# A nanobody against HPr, mutation by mutation

Our target is the phosphocarrier protein HPr from Actinomycetota, a small protein that relays phosphoryl groups in the bacterial phosphotransferase system.

Target sequence: MLEREVTLTNEVGLHARPAAVFSKAAGRFSADITIVKNDAEANAKSMLSVLKLDVRKGDRITVVASGEDEGRAIDELVTLIESL

The site is mostly β-sheet. On the target, Leu2, Glu3, Arg4, Glu5, Val36, Glu41, Arg60, Thr62 and Val64 lie in strands, Met1, Asn38 and Asp39 in loops, and Ile74 in a helix.

Our binder is a 125-residue nanobody, numbered sequentially rather than by an antibody scheme.

Starting sequence: QVQLVESGGGLVQTGGSLRLSCAASGRTDSIKVVGWFRQAPGKEREFVSSILWNGSKAFYANSVKGRFTISRDNAKNTVYLQMNSLKAEDTAVYYCAAIVSTYFSSSKQEYYNYWGQGTQVTVSS

A model of the two together, with the target as the first chain:
């Protein structure tokens, strides 16, 4: 299991197209991937769950990956978040 | 520059309960994770539980899942480990530890930057 804290800097956070792009990218990995915001969490592979988490510009989230490709998943998904 | 102080250890009978406390001081704004580890005599130190500082997401070793609960009091910079249904195999020195890095594995001791001195928990008849 690997974890990475990251801050959203893009205008819409993980809403609209960024949410779709992120959840699709997460779905490419075999690892279980969770996003944690404060007391709430979402399955990163579910666009609806990501949207319900309400991640906005300036929010700090933790990406949690557990599985065979957890390292690649963390690296690629955090890079994606930082490039939005 | 984070200091951690454990308390609440002691002697308890099988089936009993204890609550451990970990009071953090210093640069607590840098903390990302607090975890509990334990070391029985003659054994390697092992992961027990961890909690994300920015929220309430917690992780547990399989051997304690359902019996132990980790929690945080934001106002007091204190993390608790509620230990229920204690067994003889839970006897160990329990260490509180903190991660200040944004990239980590909260179940692996090598990622922890600061450590407390430990508190003894003894479970016996």
């Amino acid at each position: 299991m690997l974890e990475r804290e990251v801050t959203l800097t893009n205008e819409v956070g993980l809403h609209a197209r960024p949410a779709a792009v992120f959840s699709k990218a997460a779905g490419r990995f075999s690892a279980d991937i969770t996003i944690v915001k404060n007391d709430a969490e979402a399955n990163a592979k579910s666009m609806l769950s990501v949207l319900k988490l309400d991640v906005r510009k300036g929010d700090r989230i933790t990406v949690v990956a557990s599985g065979e490709d957890e390292g690649r998943a963390i690296d690629e998904l955090v890079t994606l978040i930082e490039s939005l | 520059q984070v200091q951690l102080v454990e308390s609440g250890g002691g002697l308890v009978q099988t089936g009993g309960s204890l609550r451990l406390s970990c009071a953090a001081s210093g640069r607590t704004d840098s903390i990302k994770v607090v975890g509990w580890f334990r070391q029985a005599p003659g054994k390697e130190r092992e992961f027990v539980s961890s909690i994300l500082w920015n929220g309430s997401k917690a992780f547990y070793a399989n051997s304690v899942k359902g019996r132990f609960t980790i929690s945080r009091d934001n106002a007091k910079n204190t993390v608790y480990l509620q230990m229920n249904s204690l067994k003889a195999e839970d006897t160990a020195v329990y260490y509180c530890a903190a991660i200040v890095s944004t990239y980590f594995s909260s179940s692996k001791q090598e990622y922890y930057n600061y450590w407390g001195q430990g508190t003894q928990v003894t479970v016996s008849s």

All the structures and binding outcomes here are computed, and none is measured. We compare each mutant with the template, meaning the best design so far.

## 1. F104N

We begin in CDR3 with F104N, which is predicted to diminish binding sharply. In the template, the binder's Phe104 rests against target Glu3, and their backbones share a hydrogen bond. With asparagine, the model finds no reliable placement for the nanobody. A small polar amide probably cannot replace the broad surface of the ring.

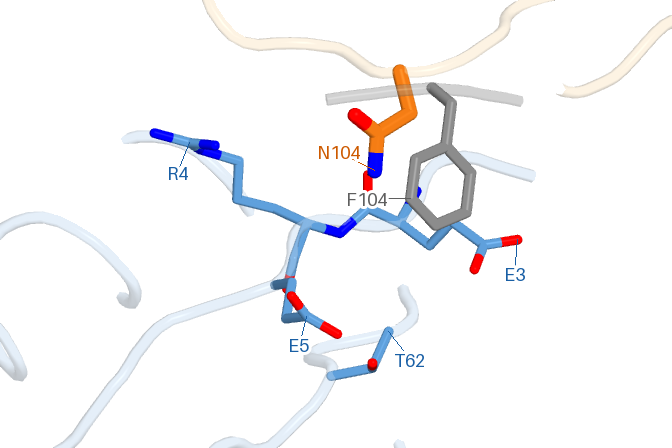
F104N beside target Glu3, Arg4, Glu5 and Thr62, with the old side chain in gray, the new one in orange and target residues in blue. These views use one predicted model apiece and draw its polar contacts as dashes; some don't hold up in repeat predictions, and the text doesn't count them.

## 2. F104K

With F104K, predicted affinity is much lower. Lysine could in principle pair with the negative charge of target Glu3, but the docking becomes uncertain. An opposite charge on a flexible chain is apparently a poor substitute for phenylalanine's packing.

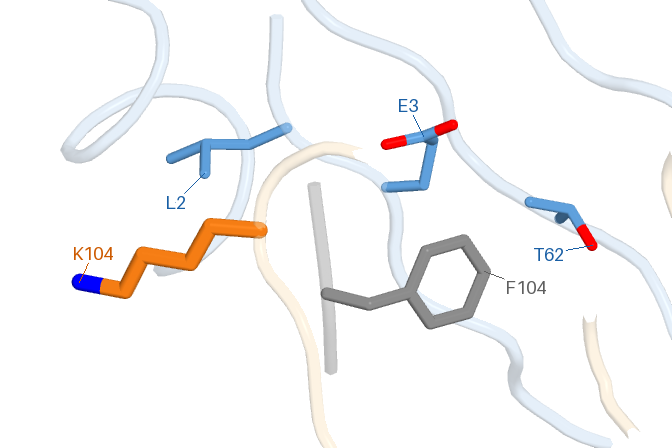
F104K laid onto the earlier design's pose, near target Leu2, Glu3 and Thr62.

## 3. F104L

F104L comes out far behind in the prediction. Leucine keeps the position hydrophobic, yet again no dependable complex emerges. This suggests that the contact with target Glu3 needs the size or flatness of a ring as well.

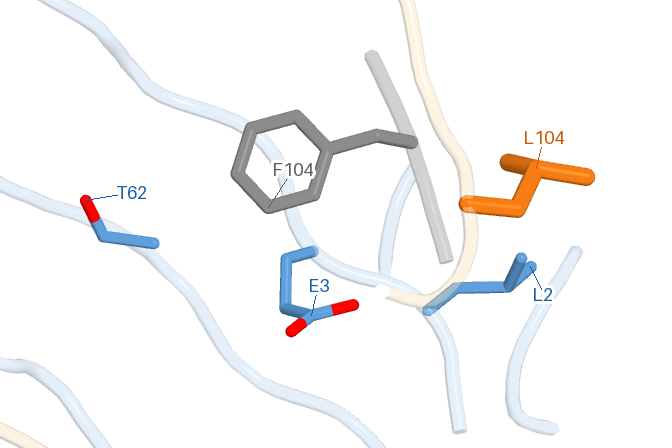
F104L superimposed on the earlier design's pose, with target Leu2, Glu3 and Thr62.

## 4. I99V and Y103L

Together, the CDR3 mutations I99V and Y103L are predicted to boost binding. Binder position 99 has no lasting contact with the target before or after. At 103, tyrosine lies against target Arg4 and Ile74, while leucine lies against Leu2 and Arg4.

Leucine may fit well between those neighbouring strand side chains, or valine may help the loop from within. We cannot divide the credit. Both mutations enter the template.

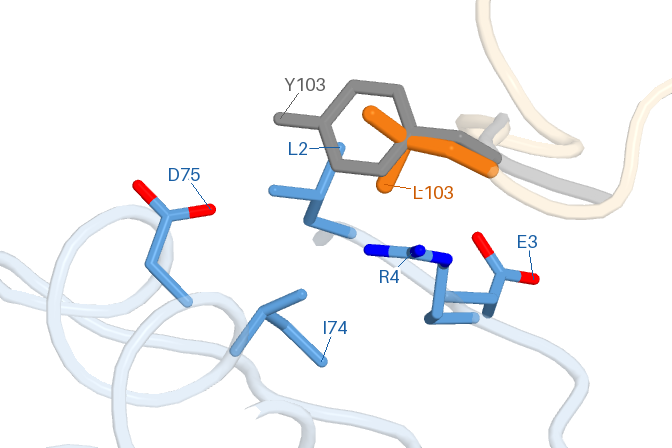
Y103L among target Leu2, Glu3, Arg4, Ile74 and Asp75.

## 5. Y111R

For Y111R, later in CDR3, the predicted effect is strongly negative. The binder's Tyr111 only grazes target Leu2, and arginine makes no persistent contact. So small a change in contacts hardly explains the loss. Perhaps the tyrosine supports the loop's shape. The template keeps it.

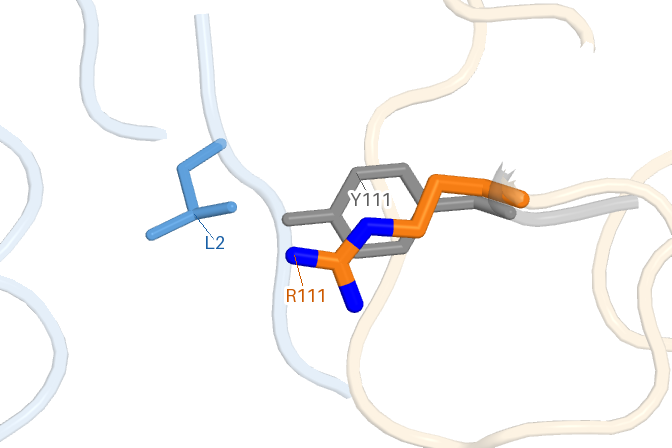
Y111R next to target Leu2.

## 6. F104Y

F104Y is expected to reduce affinity, though less severely than the earlier replacements here. Like phenylalanine, tyrosine leans on target Glu3 and keeps the backbone hydrogen bond to it. That supports the idea that an aromatic ring holds this arrangement together. The contacts do not explain the remaining cost, although the added hydroxyl may be awkward to accommodate.

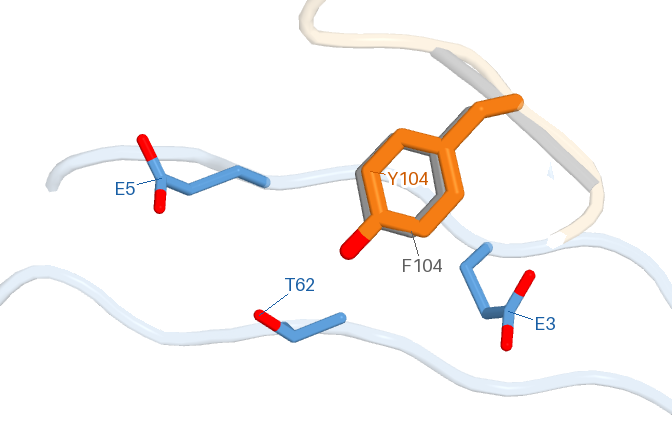
F104Y with target Glu3, Glu5 and Thr62.

## 7. S106Y

Predicted affinity is far lower with S106Y. The binder's Ser106, in CDR3, hydrogen-bonds to target Glu3 through both its backbone and its side chain. With tyrosine, the binding geometry is no longer well defined. Tyrosine also has a hydroxyl, but carries it much farther out, on a ring that probably does not fit this close approach.

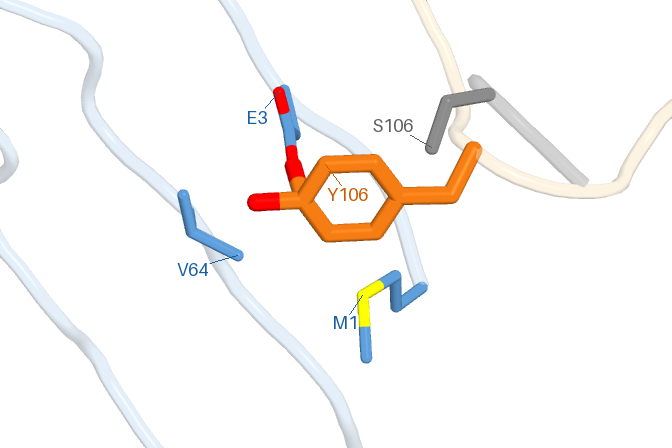
S106Y near target Met1, Glu3 and Val64.

## 8. G55L and L103N

The pair G55L and L103N is predicted to diminish binding greatly. In the template, Gly55 of CDR2 brushes target Asn38 and Asp39, while Leu103 of CDR3 sits against target Leu2 and Arg4. The mutant cannot be placed with any certainty. Leucine might crowd the polar target loop, asparagine might give up useful nonpolar contact, or both. We keep neither.

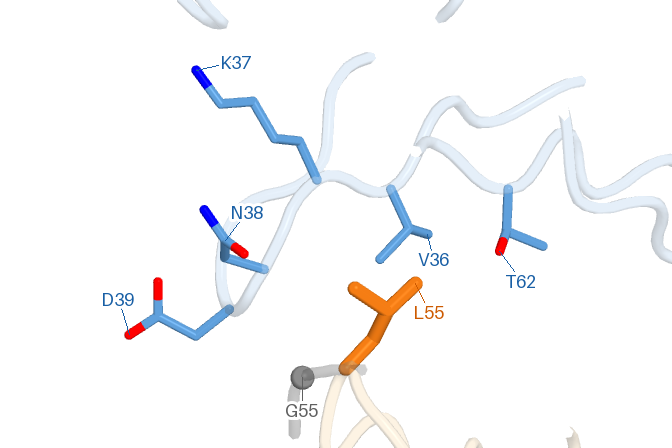
G55L with target Val36, Lys37, Asn38, Asp39 and Thr62.

## 9. G55S

G55S comes out ahead in the prediction. Where glycine only skims target Asn38 and Asp39, serine settles against Asn38. A small polar side chain plausibly suits this polar loop, adding contact without much bulk. Ser55 joins the template.

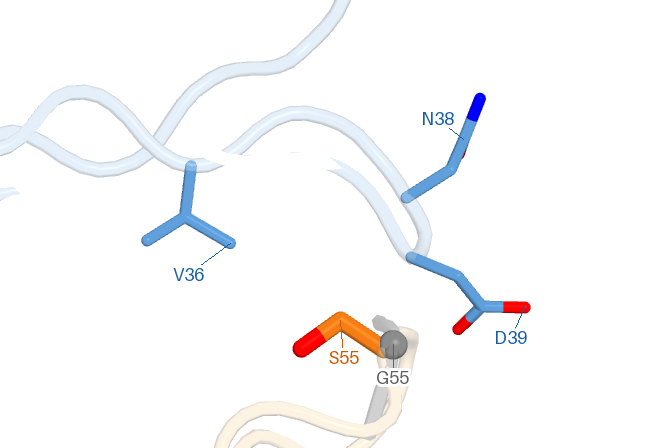
G55S beside target Val36, Asn38 and Asp39.

## 10. L103T

L103T is expected to reduce affinity. Threonine stays against target Arg4 and even adds a hydrogen bond to it, but loses leucine's contact with target Leu2. It seems that a new hydrogen bond, which must compete with water, does not repay the lost hydrophobic packing. Leucine stays.

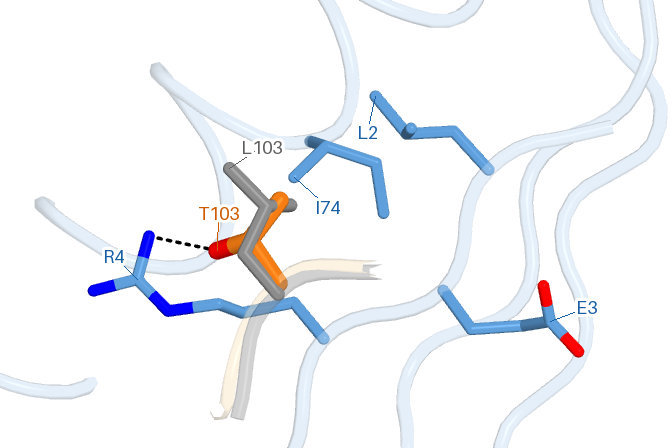
L103T among target Leu2, Glu3, Arg4 and Ile74.

## 11. L52N

In CDR2, L52N has a large negative predicted effect. The binder's Leu52 covers target Val36 and Thr62, whereas asparagine makes only glancing contact with Glu3 and Thr62.

The change spreads. Binder Asn54 gains hydrogen bonds to target Glu5 and Arg60, but binder Ser56 loses its backbone hydrogen bond to Asp39, and binder Phe59 leaves Val64. We can infer that leucine seats CDR2 on a nonpolar patch of the sheet, and that the new polar contacts do not compensate.

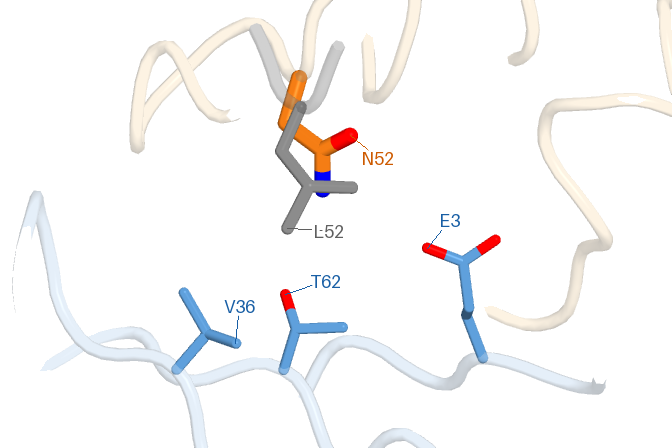
L52N facing target Glu3, Val36 and Thr62.

## 12. S55G and F104G

With S55G and F104G together, predicted affinity falls a long way. The mutations remove the side chains that meet target Asn38 and Glu3, respectively, and the model settles on no convincing complex.

Here we have a useful comparison. Restoring Gly55 returns us to mutant 4, which docks well and differs from this mutant only by F104G. The loss of the ring is therefore the likely reason docking fails. The template is unchanged.

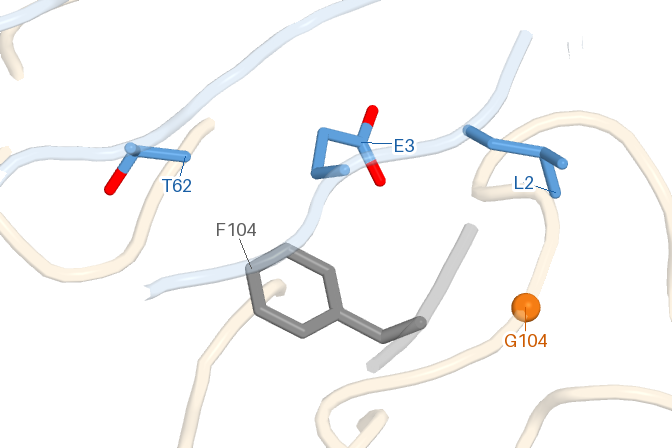
F104G near target Leu2, Glu3 and Thr62.

## 13. T102G

The CDR3 mutation T102G leaves the design far behind in the prediction. The binder's Thr102 both touches target Glu5 and hydrogen-bonds to it, backbone to backbone. Glycine keeps the bond but loses the packing, and over in CDR2, binder Lys57 stops resting against target Glu41. Threonine's branched side chain favors an extended backbone, so it may steady the strand pairing in a way that flexible glycine cannot.

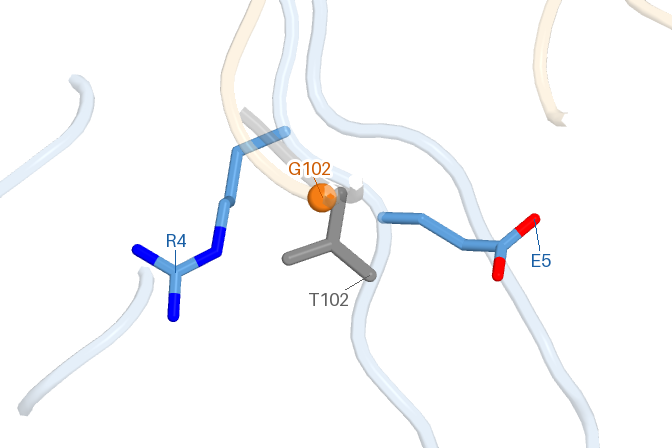
T102G alongside target Arg4 and Glu5.

## 14. K57N

K57N is predicted to diminish binding. The binder's Lys57 lies across target Val36 and Glu41, forming a salt bridge with the glutamate. Asparagine still meets Val36, but offers Glu41 only a neutral hydrogen bond. Binder Ser55 gains a hydrogen bond to the backbone of target Asn38, which is apparently not enough. Lysine's reach and positive charge seem the better match, and we keep it.

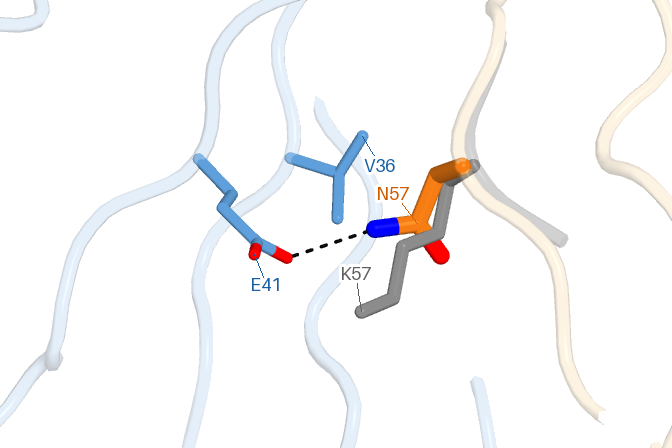
K57N with target Val36 and Glu41.

## 15. V33A

In CDR1, V33A is expected to enhance affinity. Neither valine nor alanine makes sustained contact with the target, so the contacts give us no explanation. A smaller side chain may let the binder's loops settle more favorably, but that is conjecture. Ala33 is carried into the template.

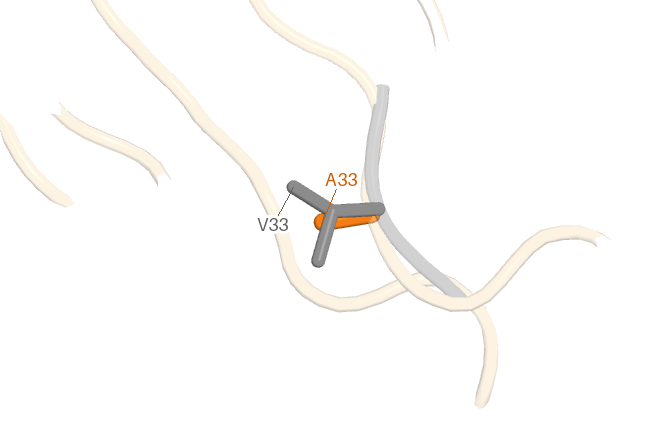
V33A, with no target residue close enough to be drawn.

## 16. F59L

For F59L, predicted affinity is lower. The binder's Phe59, at the edge of CDR2, spans target Met1 and Val64, while leucine reaches only Met1. The larger ring is probably needed to bridge these hydrophobic side chains, so phenylalanine stays.

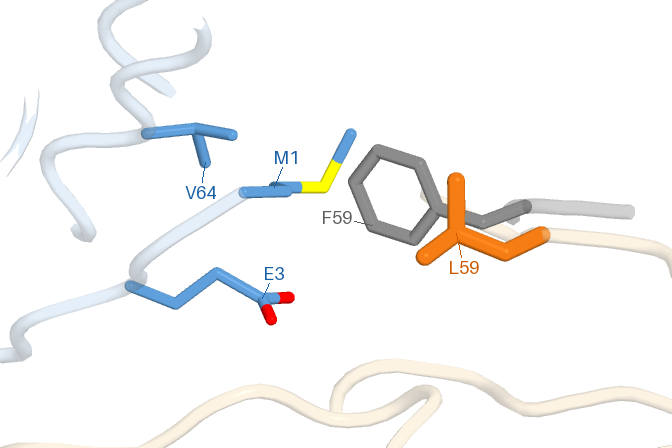
F59L near target Met1, Glu3 and Val64.

## The best design and what it teaches

The best design is mutant 15, which carries V33A, G55S, I99V and Y103L. It comes out far ahead of the starting nanobody in the prediction, and its interface is modelled with confidence.

Final sequence: QVQLVESGGGLVQTGGSLRLSCAASGRTDSIKAVGWFRQAPGKEREFVSSILWNSSKAFYANSVKGRFTISRDNAKNTVYLQMNSLKAEDTAVYYCAAVVSTLFSSSKQEYYNYWGQGTQVTVSS

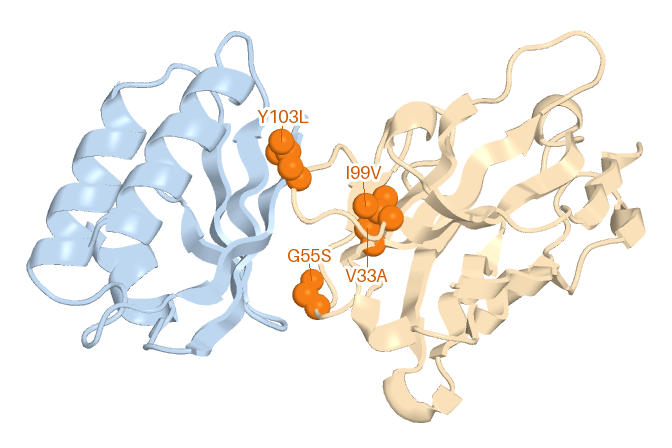
The whole final complex, with the target in pale blue, the binder in pale orange and the side chains that differ from the start as orange spheres.

So what does this target want? The predictions favor a CDR3 that runs along its first strand, with binder positions 102 and 104 hydrogen-bonded to the backbones of target Glu5 and Glu3. Side chains matter alongside those bonds: threonine at 102, phenylalanine at 104, and a small serine at 106 bonding to Glu3. At 103 they favor leucine over threonine, against target Arg4. Binder Ser105 also bonds to the backbone of target Met1, and binder Lys32 forms a salt bridge with target Glu5 despite the nearby positive Arg60, though neither is varied here.

In CDR2, the predictions favor hydrophobic cover for the sheet, with Leu52 over target Val36 and Thr62, and Phe59 across Met1 and Val64. At the polar rim they favor small Ser55 against target Asn38 and positively charged Lys57 against Glu41, with the untested Ser56 bonding to Asp39. Among residues with little or no target contact, they prefer alanine to valine at 33 and tyrosine to arginine at 111.

The changes to avoid, on these predictions, are removing the ring at 104, putting glycine at 102 or bulk at 106, and giving up hydrophobic contact or a salt bridge in exchange for extra hydrogen bonds.